The starting design is an antibody Fv against an antibiotic biosynthesis monooxygenase from Acidisoma. All structures and binding effects described here come from a structure prediction model, and none from a laboratory experiment.

Target sequence: MTKPIDILAVLPLRAGYENDIFAAAMRCALESRKEAGCLMYQPYRSQGDHPKLVFIERWHDESAIAFHENTPHFKAFIAFTEGKLANPPEILRLDEIA

Starting design: VH: EVQLVESGGGLVQPGGSLRLSCVASGFTVDDYDMNWVRQAPGKGLEWLSYIWGNSDRKYYADSVKGRFTISRDNAKNSMYLQMNSLRAEDTAVYYCVRRDVIELGGRDFHQFGSWGQGTLVTVSS VL: DIVMTQSPLSLPVTPGEPASISCRSSQSLKSRYGSFLDWYLQKPGQSPQLLIYLASKRYSGVPDRFSGSGSGTDFTLKISRVEAEDVGVYYCMQNLPPYTFGQGTRLEIK

Predicted structure:
């Protein structure tokens, strides 16, 4: 049985880069949603004084994620974040409870 | 035992239409990714279309997009390929293929592991 | 679409000798879990059967004389000692949607 993969990605941001990174994240999301294997791809900003960039994603399977990570828009976003994160990203693969 | 049986092939004139059927047994078709793959006589394999498990998401190779339509009927445990505007280059054996699940390291990977025996479509004047 | 290129297209082999088939992709197939490249064998008169997945993992029941290697864009299938039952057409396939096959390599005993 084919089960989708849910991902939560949390990117802590260095001060001063928030608006540029949010704009870059939205550009990446617009292209990512066109991928055949992308079921959901939504960037969020966390509330509060020190916002984080958060992606909530759903993928068809492992091959969909592999395809995504090889795209120019993913690679461009990763390159754009260099030097702008306060800490390494936290990537969680999630199983739905119930 | 997983089985896939294609039917509906035959001789058709250019510009004609044909509907292929794939009857599945040993599993439920909407639980798995289902595919059509064709092979022209003496030629290689060409992937054509998929319909994904537990969804209506479909995708088509450029060679058939706009002319072919994949669908499934869960009550009959069957998958279909409606082929319109047929051309001589569509002459091929058409295979129904399930993407099998292989678990490795706590993750699922999917491969074209279950194939039918194929049905021949000949497009000729 | 990702183009898959196989070499050679025809491979006559003396029984008991090794064989090697090359497959190249137009884009990287790499992931943290391996490369999404599978190998299939279509024996005469039969449907294709899976041999190798994730570039190097042998499918259940496949003899250990078959091995796959490579990463990213360049991949190789090797048969250490060819047997008569190995005759057929070998296909590489990239397993990132939309899927594409190589042209095939016809292996024959000479």
């Amino acid at each position: 049985m084919t089960k989708p993969i849910d991902i939560l990605a949390v990117l802590p941001l260095r001060a001063g880069y928030e608006n540029d990174i949010f704009a870059a994240a939205m550009r990446c999301a617009l292209e990512s949603r066109k991928e055949a294997g992308c079921l959901m791809y939504q960037p969020y900003r966390s509330q509060g004084d020190h916002p984080k960039l958060v992606f909530i994603e759903r993928w068809h399977d492992e091959s969909a994620i592999a395809f995504h990570e090889n795209t120019p828009h993913f690679k461009a976003f990763i390159a754009f974040t260099e030097g702008k994160l306060a800490n390494p990203p936290e990537i969680l693969r999630l199983d739905e409870i119930a | 035992e997983v089985q896939l049986v294609e039917s509906g092939g035959g001789l058709v004139q250019p510009g004609g239409s044909l509907r292929l059927s794939c009857v599945a047994s040993g599993f439920t078709v909407d639980d798995y990714d289902m595919n059509w793959v064709r092979q022209a006589p003496g030629k290689g394999l060409e992937w054509l279309s998929y319909i994904w498990g537990n969804s209506d998401r479909k995708y088509y190779a450029d060679s058939v997009k706009g002319r072919f339509t994949i669908s499934r009927d869960n009550a009959k445990n069957s998958m279909y390929l409606q082929m319109n505007s047929l051309r001589a280059e569509d002459t091929a054996v058409y295979y129904c293929v399930r993407r099998d699940v292989i678990e490795l390291g706590g993750r699922d990977f999917h491969q074209f592991g279950s194939w039918g025996q194929g049905t021949l479509v000949t497009v000729s004047s | 679409d990702i183009v898959m290129t196989q070499s050679p297209l025809s491979l006559p082999v003396t029984p008991g000798e090794p064989a090697s088939i090359s497959c190249r992709s137009s884009q990287s197939l790499k992931s943290r879990y391996g490369s999404f490249l599978d190998w299939y064998l279509q024996k005469p008169g039969q449907s294709p059967q899976l041999l190798i997945y994730l570039a190097s993992k042998r499918y259940s029941g496949v003899p250990d004389r078959f091995s796959g290697s490579g990463s990213g864009t360049d991949f190789t299938l090797k048969i250490s000692r060819v047997e008569a039952e190995d005759v057929g057409v070998y296909y590489c396939m990239q397993n990132l949607p939309p899927y594409t096959f190589g042209q095939g390599t016809r292996l024959e005993i000479k």

Numbering is sequential along each chain, and antibody residues are marked heavy or light.

The heavy chain covers the target's N-terminus and nearby loops. Heavy D31 and Y32 lie against target M1, heavy D33 hydrogen-bonds to target H60, and heavy W52 rests on target A36, G37 and H60. In CDR-H3, heavy R99 and H110 engage target D61, while heavy R107 and F109 meet target E62. The light chain follows a helix, with light F36 and L96 together covering target E62, S63, A66 and F67.

## Mutant 1: the ends of CDR-H3

With heavy R99G and H110F, computed binding goes down sharply. In the reference, which is the starting design, heavy R99 forms a salt bridge with target D61 and heavy H110 hydrogen-bonds to it. The mutant cannot be placed reliably on the target. Leaving that carboxylate without its polar partners is a plausible cause, though the mutations are not separated.

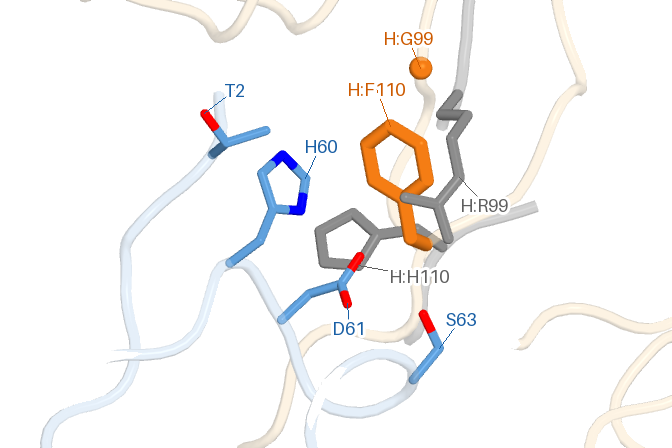
Heavy R99G and H110F near target T2, H60, D61 and S63, with old side chains gray, new ones orange and target residues blue. Throughout, dashed lines are the polar contacts of just the one model drawn; the text follows the consensus of the predictions, so the two can differ.

## Mutant 2: across the heavy loops

Heavy V29I, W52Y, G105T and R107S together take computed binding down. Heavy Y52 trades the tryptophan's contact with target A36 and G37 for target T2, P4 and L39, and hydrogen-bonds to the backbone of target H60. Heavy S107 only grazes target E62, where arginine makes a salt bridge, and light K30 and S31 lose contacts with the helix. Heavy positions 29 and 105 have no lasting contact in either form, so the other mutations are likelier causes.

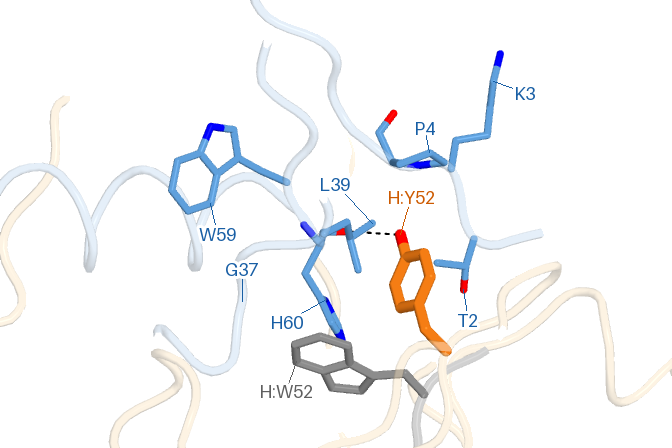
Heavy W52Y among target T2, P4, G37, L39 and H60.

## Mutant 3: CDR-H1, H2 and L1

Computed binding falls steeply with heavy D31E, D33T and W52S plus light S28Q. No dependable bound structure emerges. In the reference, heavy D31 holds target M1 and T2, heavy D33 and W52 both meet target H60, and light S28 just brushes target N70. Disturbing the cover over target H60 may be the main cost.

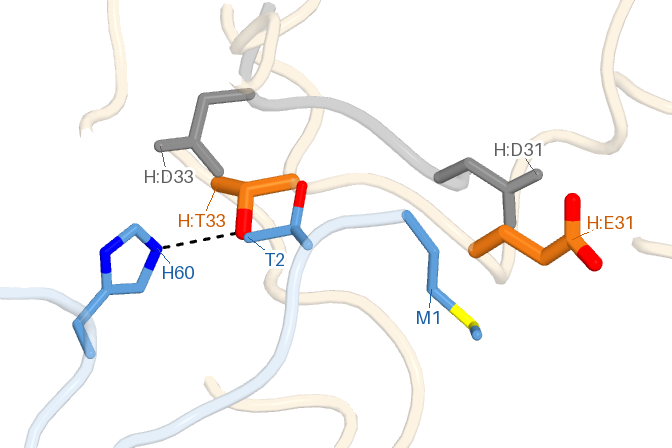
Heavy D33T and D31E beside target M1, T2 and H60.

## Mutant 4: heavy position 59

Heavy Y59Q sends computed binding up, and this mutant becomes the reference. The tyrosine leans on target A36, whereas the more flexible, polar glutamine makes no consistent target contact here. The contacts do not explain the gain.

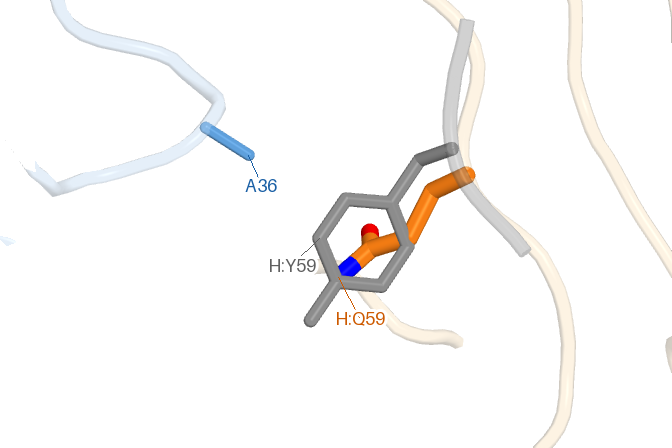
Heavy Y59Q next to target A36.

## Mutant 5: heavy position 33

On its own, heavy D33Y brings computed binding far down. The aspartate lies against target H60 and hydrogen-bonds to it, while the tyrosine mutant has no trustworthy placement. With bulky heavy W52 also against that histidine, this reference may lack room for another ring.

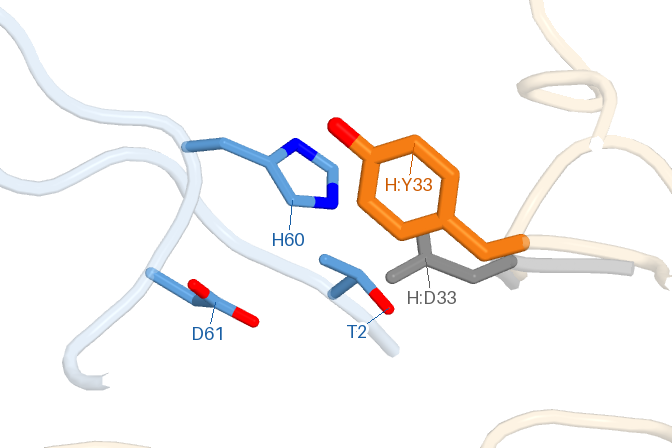
Heavy D33Y, laid onto the earlier design's pose, near target T2, H60 and D61.

## Mutant 6: heavy positions 33 and 110

Pairing heavy D33N with H110F produces a large drop in computed binding. In the reference, heavy D33 hydrogen-bonds to target H60 and heavy H110 touches target T2 and D61. The mutant loses a negative charge and a polar ring, and its position is uncertain. Heavy H110F is shared with mutant 1, which hints that phenylalanine suits this acidic spot poorly, but neither mutant isolates it.

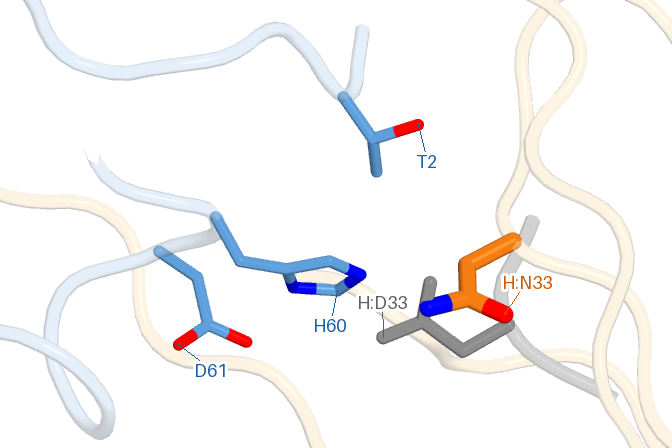
Heavy D33N with target T2, H60 and D61.

## Mutant 7: heavy position 52

With heavy W52F, computed binding goes down. Phenylalanine meets target A36, G37 and H60 just as tryptophan does, so the contact partners offer no explanation. The smaller ring may fill the same space less snugly.

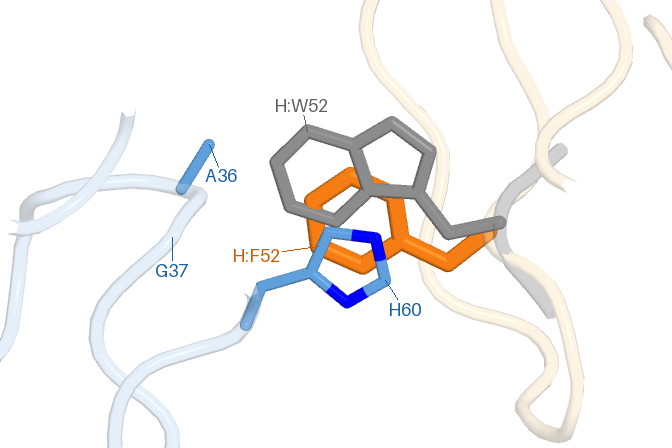
Heavy W52F against target A36, G37 and H60.

## Mutant 8: CDR-L3

Light L96M and P97L raise computed binding, and both join heavy Y59Q in the reference. Light M96 keeps the leucine's contact with target S63 and F67 and adds target A66. Where proline only skims the helix, light L97 reaches target A36 and H60.

The heavy chain adjusts too: heavy Y50 settles on target H60, heavy W52 picks up target T2 and K3, and heavy Y32 lets go of target M1. Fuller nonpolar packing by the longer side chains probably helps, though neither mutation can take sole credit.

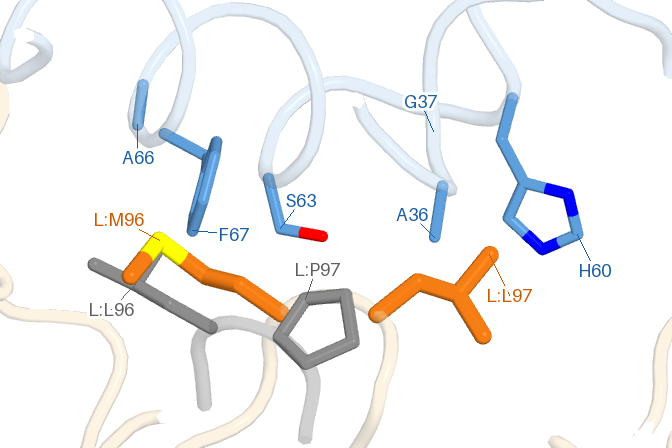
Light L96M and P97L with target A36, H60, S63, A66 and F67.

## Mutant 9: CDR-H1, H2 and H3

For heavy D33Y, W52N, S55G and F109I, computed binding goes up, and all four enter the reference. In place of the aspartate's hydrogen bond to target H60, heavy Y33 lies against target T2 and H60 and hydrogen-bonds to the backbone of each. Heavy N52 all but vacates the tryptophan's place on target T2, K3, P4 and H60. New hydrogen bonds link heavy Y50 to target H60, and heavy G53 and R57 to target T2. Heavy I109 keeps the contact with target E62, and heavy position 55 stays out of the interface.

The contrast with mutant 5 suggests that shrinking heavy position 52 makes room for the tyrosine. This is an inference, since other heavy residues and CDR-L3 also differ.

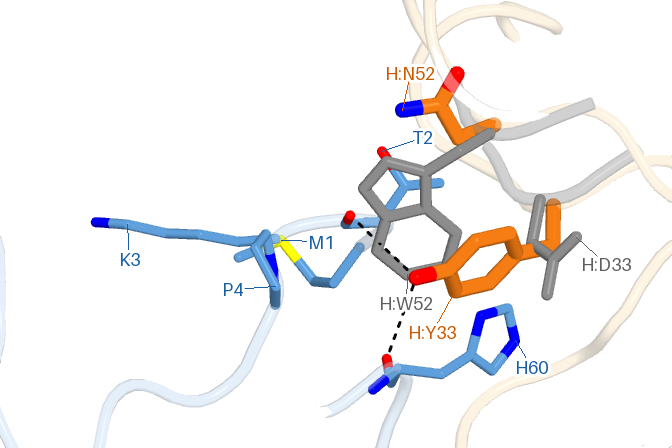
Heavy D33Y and W52N beside target M1, T2, K3, P4 and H60.

## Mutant 10: heavy position 109

Heavy I109K lowers computed binding. Like isoleucine, lysine lies against target E62, but it forms no salt bridge despite the opposite charge. Heavy R107 moves from target R93 to a salt bridge with target D95, which looks favorable, so the contacts leave the loss unexplained. Partly burying an unpaired charge is one possible cost.

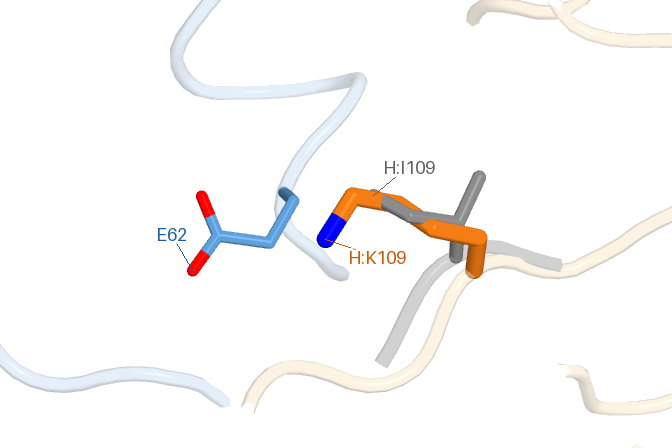
Heavy I109K at target E62.

## Mutant 11: CDR-H1, H3 and L3

Heavy Y33D, R107G and D108T with light L97P drive computed binding far down. Heavy D33 still hydrogen-bonds to target T2 and H60 but lacks the ring's packing on the histidine. Light P97 also leaves target H60, touching target A36 and S63. Heavy G107 gives up target E62 and R93, heavy I109 loses target E62, and heavy position 108 remains marginal. Thinner packing around both target H60 and E62 likely adds up.

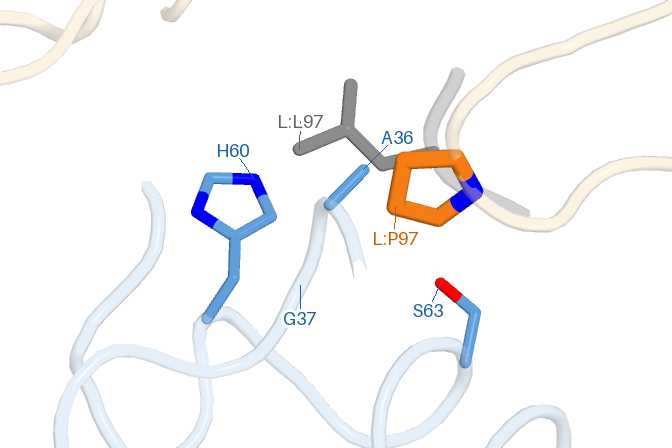
Light L97P near target A36, G37, H60 and S63.

## Mutant 12: aromatics and a glycine

The combination of heavy Y33F and G53N with light Y33H and F36L cuts computed binding sharply. The model finds no convincing complex, so only the old contacts offer clues. Phenylalanine lacks the hydroxyl that lets heavy Y33 bond to the target backbone, and a side chain at heavy G53 may disturb its backbone bond to target T2. Light Y33 and F36 both lie on target E62, which smaller replacements may cover less well.

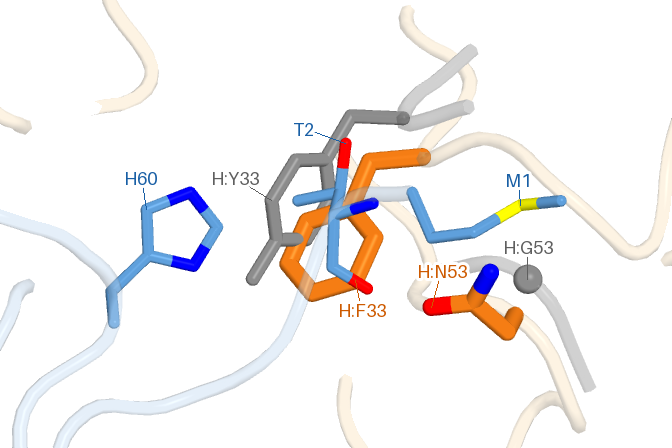
Heavy Y33F and G53N with target M1, T2 and H60.

## Mutant 13: heavy positions 33 and 57

When heavy Y33D accompanies R57K, computed binding goes down. The aspartate again keeps hydrogen bonds but loses packing on target H60. Heavy K57 still touches target L39, without the arginine's hydrogen bonds to target T2 and H60. Heavy Y50 and G53 lose their hydrogen bonds as well, suggesting that these residues work as a network.

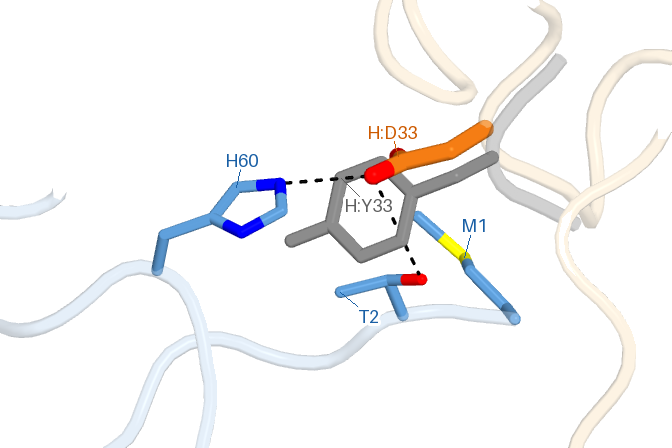
Heavy Y33D beside target M1, T2 and H60.

## Mutant 14: light positions 36 and 95

Light F36L and N95S send computed binding steeply down. Phenylalanine spans target E62, S63 and A66, whereas leucine reaches only target S63. Light S95 loses the backbone hydrogen bond that asparagine makes to that serine. Heavy Y33, G53 and R57 also lose hydrogen bonds, so a looser hold on the helix may unsettle the heavy chain.

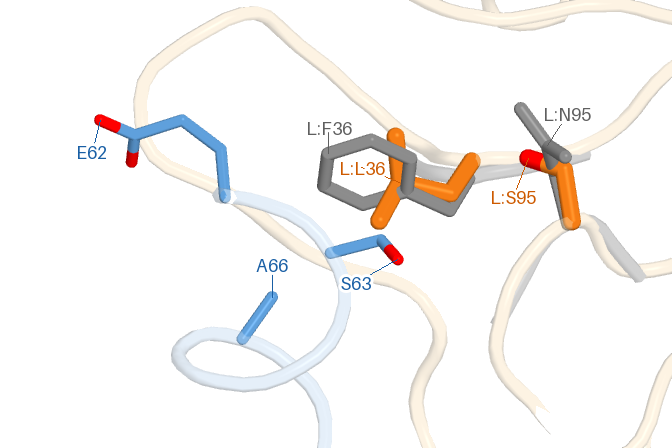
Light F36L and N95S against target E62, S63 and A66.

## Mutant 15: CDR-H1 and L3

With heavy Y32I and light L97T, computed binding drops a long way, and the mutant has no reliable placement. In the reference, heavy Y32 hardly reaches target M1 and T2, while light L97 sits on target A36 and H60. The shorter, polar threonine is therefore the likelier cause, although heavy Y32 could help shape its own loop.

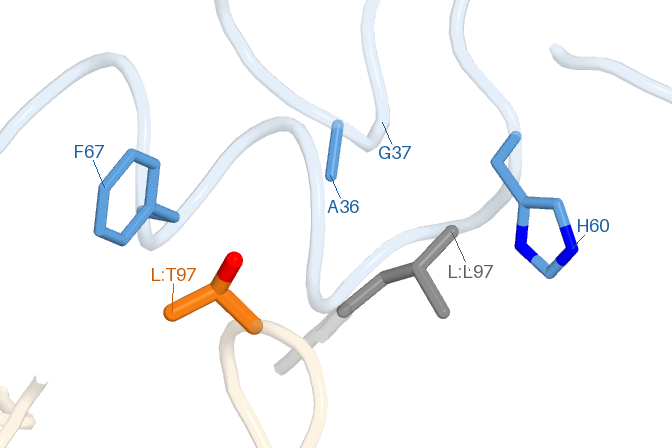
Light L97T near target A36, G37, H60 and F67.

## The resulting design

Mutant 9 is the best overall, with computed binding far above the start. It carries heavy D33Y, W52N, S55G, Y59Q and F109I, and light L96M and P97L.

Final sequence: VH: EVQLVESGGGLVQPGGSLRLSCVASGFTVDDYYMNWVRQAPGKGLEWLSYINGNGDRKQYADSVKGRFTISRDNAKNSMYLQMNSLRAEDTAVYYCVRRDVIELGGRDIHQFGSWGQGTLVTVSS VL: DIVMTQSPLSLPVTPGEPASISCRSSQSLKSRYGSFLDWYLQKPGQSPQLLIYLASKRYSGVPDRFSGSGSGTDFTLKISRVEAEDVGVYYCMQNMLPYTFGQGTRLEIK

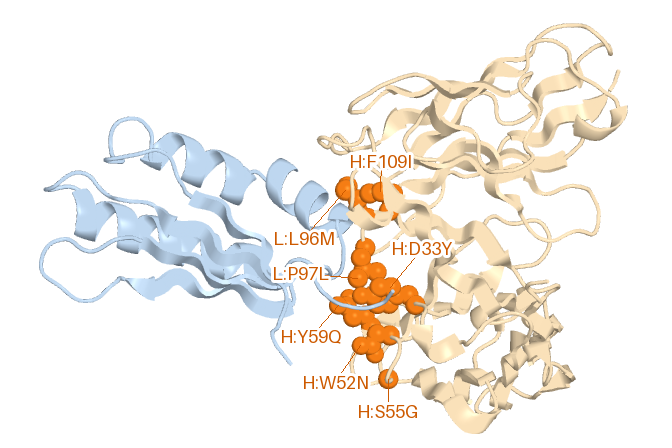
The whole final complex, with the target pale blue, the binder pale orange and side chains that differ from the start as orange spheres.

## What this target wants

The predictions favor packing and hydrogen bonds around target T2 and H60: tyrosines at heavy 33 and 50, glycine at heavy 53, arginine at heavy 57 and leucine at light 97. Tyrosine at heavy 33 is favored in a design with a small residue at heavy 52, and disfavored in one that retains tryptophan. Glutamine suits heavy 59 and, in the final complex, hydrogen-bonds to the backbone of target A36.

Along the helix, the favored design has aromatic rings at light 33 and 36, asparagine at light 95 and methionine at light 96. Heavy R107 and a nonpolar heavy 109 cover target E62, and heavy R99 and H110, the original partners of target D61, are retained.

The predictions argue against lysine at heavy 109, stripping polar partners from target D61, and shortening the side chains that cover target H60 or the helix without replacing their contacts. Most of these preferences come from combined mutations, so they apply best to groups of residues considered together.